Side-chain choices in a minibinder for a DUF2007 domain-containing protein

The target is a DUF2007 domain-containing protein, or possibly one domain of it. The modelled binding site is mostly helical, with contributions from a strand and nearby loops.

Target sequence: MKELLRTNDPTIIAFASALLQGEDIDCFQVDVNMSVLEGGIGIFPRRLMVHDDDHTAALRVLADNDIPTGLPV

Starting minibinder, 75 residues: SRFMRLAAEAREIFEDPRKFQALKDGLAAAGTEFARYALGIVEMMEREFDSFSSRQQKIILGLFAVLKKALENNQ

Co-folded model of the target and the binder:
């Protein structure tokens, strides 16, 4: 697993997750618990993680949609 | 940018309550863990939309457009 994106902005996390879903790239949201504990309580994940083999492709998807990752190209 | 084009395309969906409800219904019916997460996010962001900044509101519209396209491709 590699970190793809870290942000406190819940709209960016949700948008990035949906973009990766559309490209068939699995991603995992990391917060206090890796499962969906609250359902609709509004705790937002801080990091998106992807499999090592998907990391380069995932970075390209985010860059194409103007999402900054904070990671070097 | 693609983000700005997605946000513009999404406006028509969210000005029409029937299209927006169809998005929520499609997410509820998909039965995947991602769709369940996405539905919760959509409902929260709809409820609190005016509390987000203008930039965040555009990101939310882009999210809705991406989710709609994903459901259409699930055929």
């Amino acid at each position: 697993m590699k970190e793809l994106l870290r942000t406190n902005d819940p709209t960016i996390i949700a948008f990035a997750s949906a973009l990766l879903q559309g490209e068939d790239i699995d991603c995992f949201q990391v917060d206090v618990n890796m499962s969906v504990l609250e359902g609709g309580i509004g705790i937002f994940p801080r990091r998106l993680m992807v499999h090592d083999d998907d990391h380069t492709a995932a970075l390209r998807v985010l860059a194409d949609n103007d999402i900054p990752t904070g990671l070097p190209v | 940018s693609r983000f700005m084009r997605l946000a513009a395309e999404a406006r028509e969906i969210f000005e029409d309550p029937r299209k927006f409800q169809a998005l929520k219904d499609g997410l509820a019916a998909a039965g995947t863990e991602f769709a369940r997460y996405a539905l919760g996010i959509v409902e929260m962001m709809e409820r609190e939309f005016d509390s987000f900044s203008s930039r965040q509101q555009k990101i939310i519209l882009g999210l809705f457009a991406v989710l709609k396209k994903a459901l259409e491709n699930n055929q």

All structures are computed, and every change in binding reflects a model's assessment of the interface rather than a measurement. Each variant is made from and compared with the working design, the best so far. Target residues are marked as such; all others are the binder's.

1. What does R2N, in helix 1, do to predicted affinity? Result: It stays about the same. R2 only grazes target D64 and N65, and asparagine does likewise while also brushing target D66, so there seems little to lose. R2 stays.

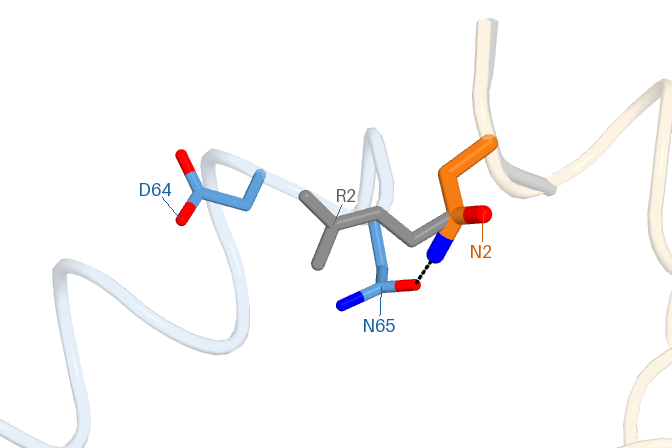
R2N beside target D64 and N65, with the old side chain gray, the new one orange and target residues blue. Throughout, dashed lines are the polar contacts of just the one model drawn; the discussion ignores those that don't recur across predictions.

2. How does Y37R/L63T, in helices 3 and 4, fare? Result: Predicted affinity falls, and the pair is dropped. Y37 packs against and hydrogen-bonds to target Q29, whereas arginine rests on target Q21. T63 keeps leucine's contacts with target A14 and F15 and adds a hydrogen bond to the latter's backbone. Either substitution could be responsible.

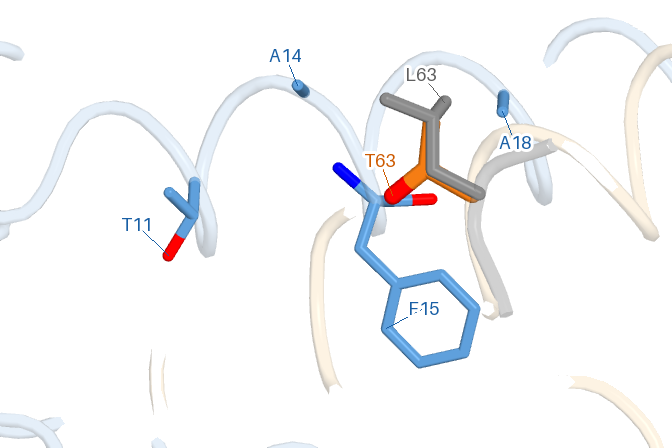
L63T with target T11, A14, F15 and A18.

3. What follows from F34P in helix 3? Result: The variant is expected to be a weaker binder, so F34 stays. Its ring lies against target S17, A18 and Q21, while the proline variant cannot be placed reliably. Proline probably sacrifices that packing and may distort the helix.

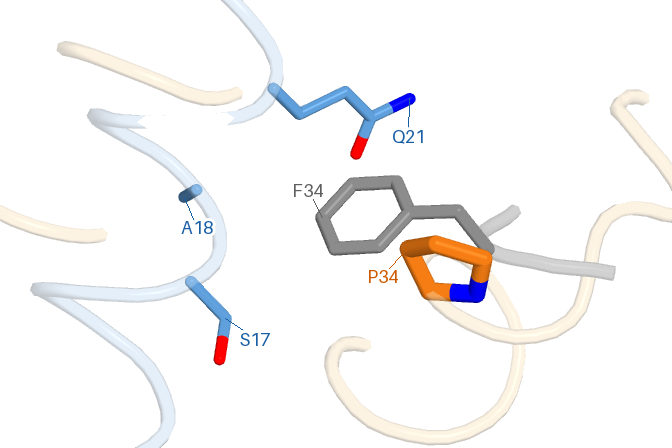
F34P with target S17, A18 and Q21.

4. How does the calculation treat F3L/N73R, in helices 1 and 4? Result: The pair is favored and enters the working design. L3 retains the packing against target F15, and its backbone gains a hydrogen bond to target D66. N73 has no lasting contact, but the longer arginine hydrogen-bonds to the backbone of target G22. R2 also settles against target N65. Neither substitution can be credited alone.

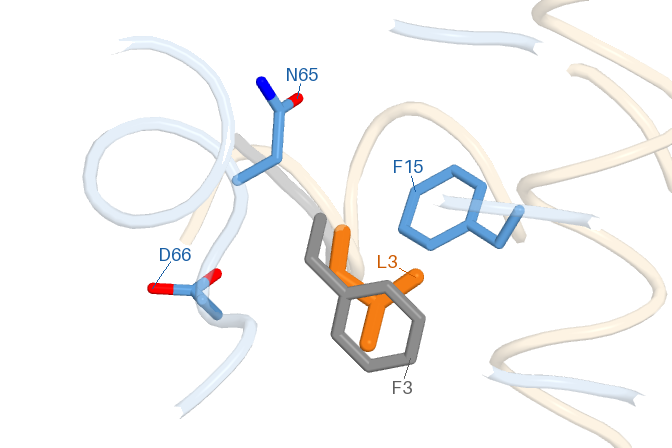
F3L with target F15, N65 and D66.

5. Does L67M, in helix 4, alter predicted affinity? Result: It falls, and L67 stays. Leucine packs against target A18, whereas methionine makes no consistent contact. The branched, less flexible side chain may fit this small hydrophobic spot better.

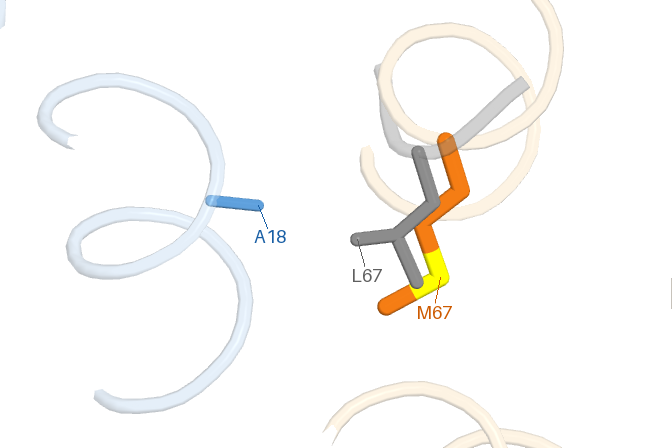
L67M beside target A18.

6. What is expected of I59Q/V66N, both in helix 4? Result: It is expected to be a far weaker binder and is discarded. I59 covers target T11, I12 and F15, and V66 covers target F15, A18 and L19. The variant has no dependable binding pose. Polar amides probably suit this largely hydrophobic surface poorly, though their effects are not separated.

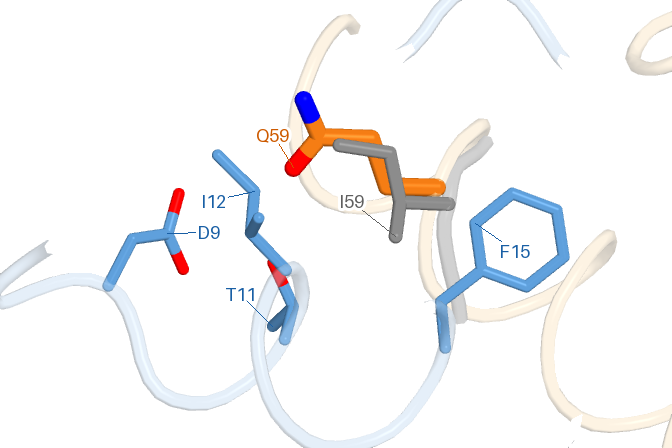
I59Q, overlaid on the working design's pose, with target D9, T11, I12 and F15.

7. What effect does A10G have in helix 1? Result: It is predicted to be helpful and is carried forward. Neither alanine nor glycine keeps in touch with the target, so the contacts do not explain the gain.

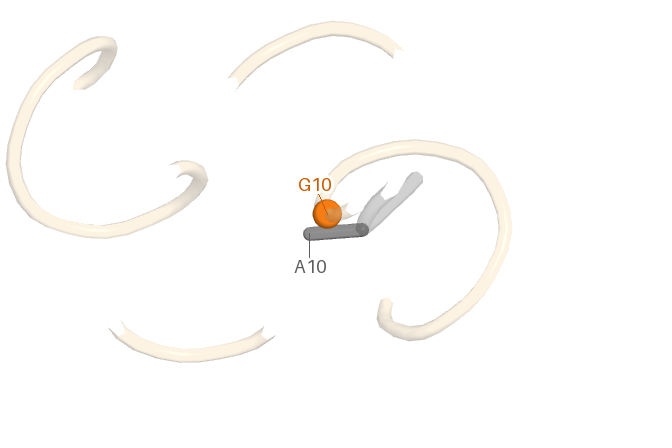
A10G, with no target residue near enough to draw.

8. How does I41E, in helix 3, compare? Result: Predicted affinity rises, and E41 joins the working design. Isoleucine only skims target A14, while glutamate packs against it, as Y37 now does too. This closer packing may contribute, but the contacts show no specific role for the charge.

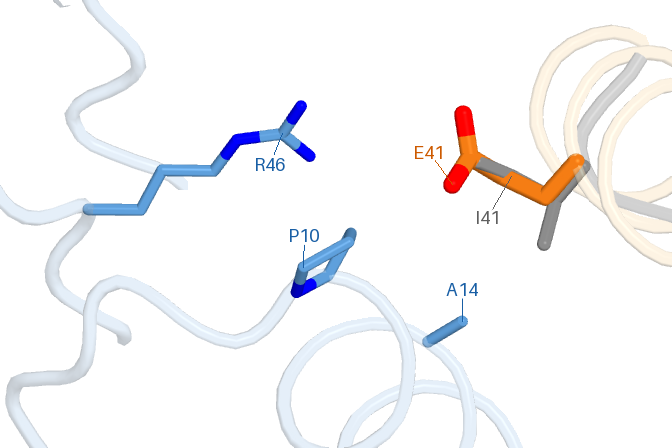
I41E with target P10, A14 and R46.

9. What comes of L6W in helix 1? Result: It is predicted to be harmless but no improvement, so L6 stays. Both side chains pack against target F15, and tryptophan adds a hydrogen bond to target N65. That bond may merely replace one with water.

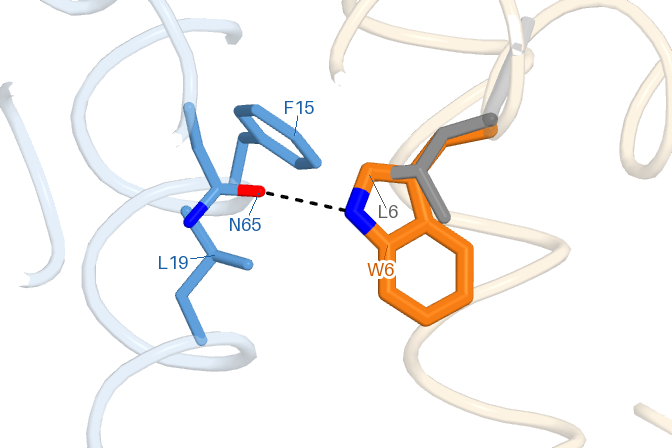
L6W with target F15, L19 and N65.

10. Where does R2Y/E41L, in helices 1 and 3, leave predicted affinity? Result: It falls sharply, and neither is kept. R2 lies against target D64 and N65, tyrosine against only the latter. L41 still meets target A14, but Y37 no longer does, and R55 loses a hydrogen bond to the backbone of target D66. Glutamate may support neighboring contacts better than leucine or isoleucine, although R2Y could also be responsible.

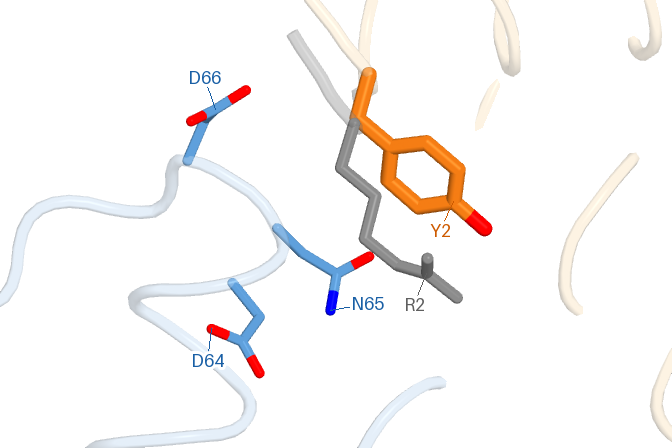
R2Y with target D64, N65 and D66.

11. How is F52T, in the loop before helix 4, judged? Result: It is disfavored by the calculation, and F52 stays. Phenylalanine rests on target T11, which threonine seems too short to reach steadily. Q56 also loses its packing there, and R55 its bond to the backbone of target D66.

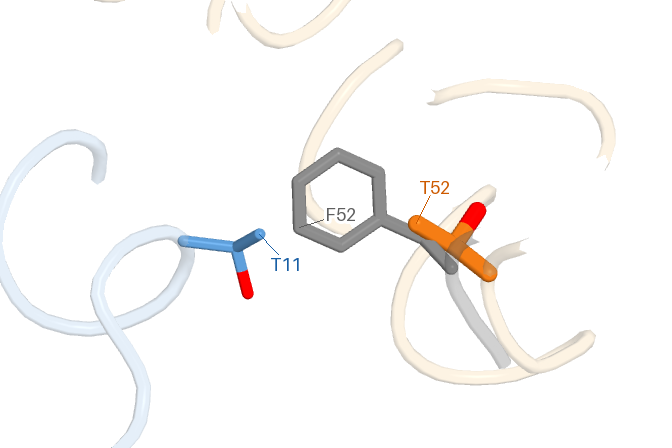
F52T beside target T11.

12. What happens with Q56K/V66I in helix 4? Result: A much weaker binder is expected, and the pair is set aside. Lysine still touches target D9 but lacks glutamine's hydrogen bond to it and the contact with target T11. I66 keeps target A18 and L19 but loses target F15. Either loss may matter, and placing opposite charges together does not guarantee a gain.

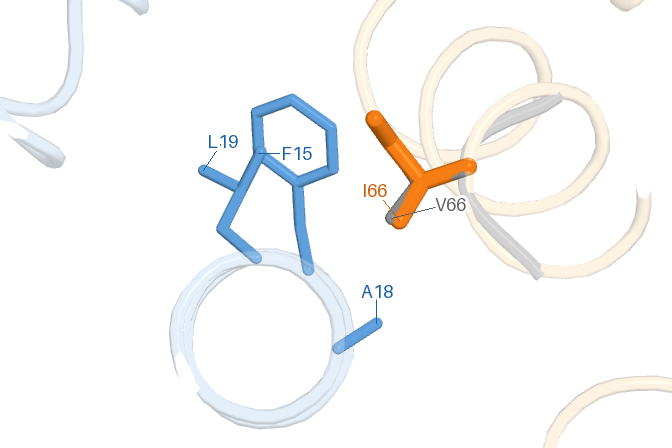
V66I with target F15, A18 and L19.

13. How does F34S/V66M, in helices 3 and 4, perform? Result: It is predicted to be very harmful and is not kept. Serine loses the ring's contacts with target S17, A18 and Q21, and M66 holds target F15 and L19 but not target A18. Y37 gains a hydrogen bond to target R46 but leaves target A14, L67 leaves target A18, and L3 loses its backbone bond to target D66. The spread of losses suggests a shifted interface.

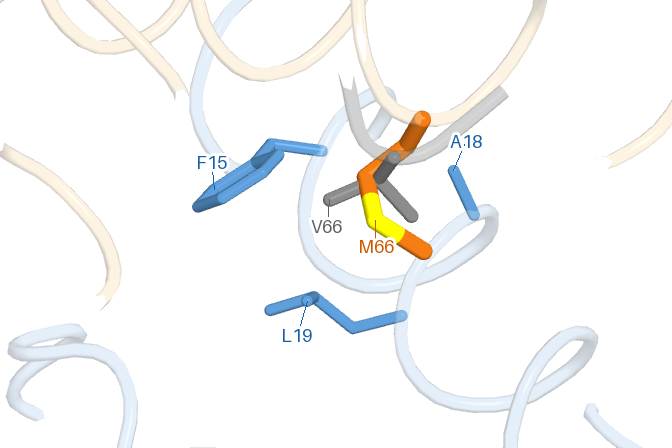
V66M, from F34S/V66M, with target F15, A18 and L19.

14. What does V66M do alone? Result: Predicted affinity falls, so V66 stays. Methionine again keeps target F15 and L19 while losing target A18, perhaps because its longer chain fits awkwardly. The fall is smaller than for F34S/V66M, suggesting that F34S adds a cost of its own.

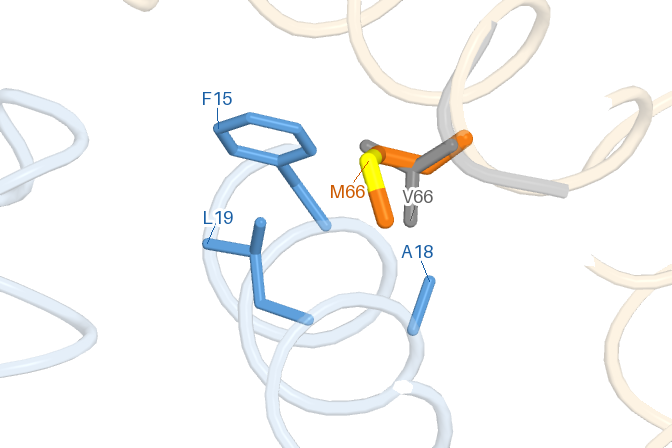
V66M alone, with target F15, A18 and L19.

15. What is the prediction for I60Y in helix 4? Result: The calculation strongly disfavors it, and I60 stays. Isoleucine packs against target T11, which tyrosine hardly contacts. The bulky ring probably cannot occupy the same space.

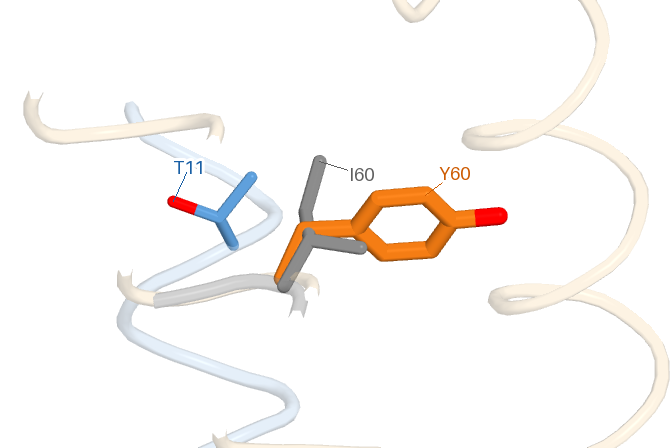
I60Y beside target T11.

16. Does R2Q, in helix 1, shift predicted affinity? Result: It is essentially unchanged, and R2 stays. Glutamine keeps target N65 but loses target D64. Its backbone gains a hydrogen bond to target D66 as R55 loses one, so the changes may offset each other.

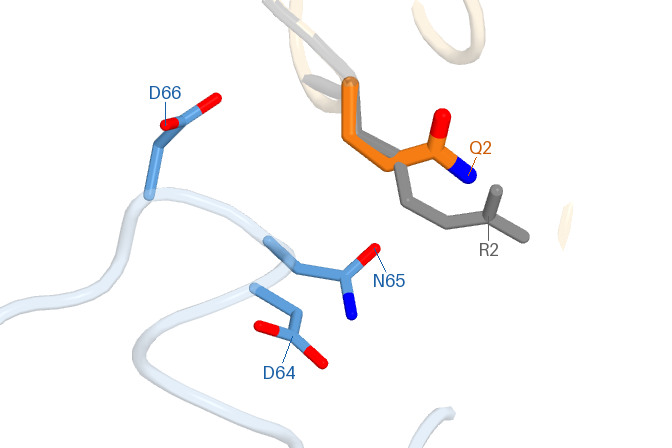
R2Q with target D64, N65 and D66.

17. How does R2N fare in the present working design? Result: Again it is predicted to be harmless, without a gain, and is not adopted. Asparagine packs against target N65 but not target D64, suggesting that arginine's reach and charge are dispensable.

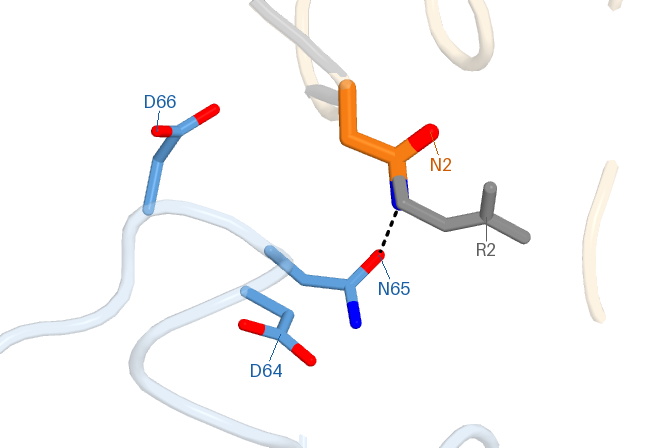
R2N with target D64, N65 and D66.

18. What does G62A/V66A do in helix 4? Result: Predicted affinity holds about level, and the working design stands. A62 packs against target F15, which glycine only brushes, while A66 keeps that residue but gives up target A18 and L19. E41 loses target A14, and R55 its bond to target D66. The added methyl group may compensate for the losses, but neither substitution is tested alone.

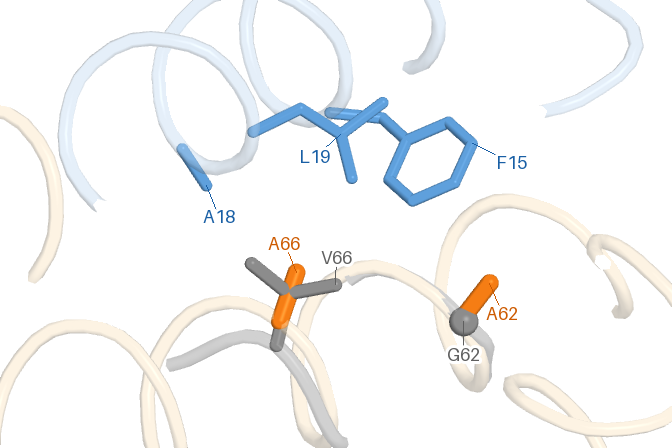
G62A/V66A with target F15, A18 and L19.

The best design overall carries F3L/A10G/I41E/N73R. Its interface is modelled with confidence, and it is expected to be a far stronger binder than the start.

Final sequence: SRLMRLAAEGREIFEDPRKFQALKDGLAAAGTEFARYALGEVEMMEREFDSFSSRQQKIILGLFAVLKKALERNQ

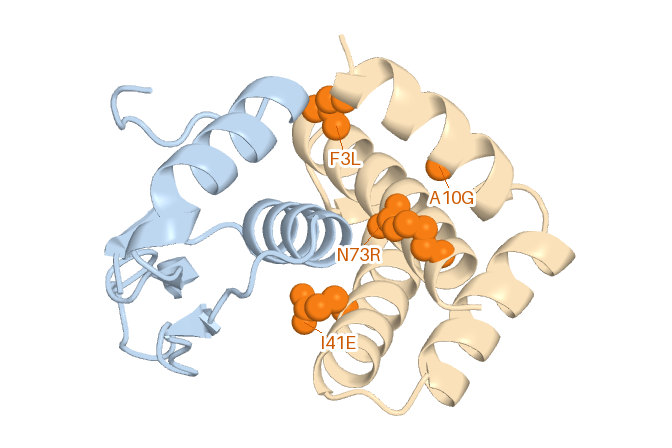
The final complex, with the target pale blue, the binder pale orange and the F3L/A10G/I41E/N73R positions as orange spheres.

The predictions favor a binder that covers the target helix bearing T11, A14, F15, A18 and L19 with closely fitting hydrophobic side chains. Aliphatic I59, I60, L63, V66 and L67 form the center, flanked by aromatic F34 and F52. M45 adds packing against target T11, as L3 and L6 do against target F15. Around them, hydrogen bonds link Q56 to target D9, Y37 to target Q29, R73 to target G22, and S1, L3 and R55 to target D66.

Glutamate is favored at position 41, glycine at 10, and L3 and R73 as a pair. Position 2 accepts asparagine or glutamine, position 6 tryptophan, and position 66 alanine when accompanied by A62. The predictions argue against proline at 34, threonine at 52, tyrosine at 60 and methionine at 66 or 67. On the less direct evidence of paired substitutions, they also discourage polar side chains in the hydrophobic center and giving up the hydrogen bonds of Y37 and Q56.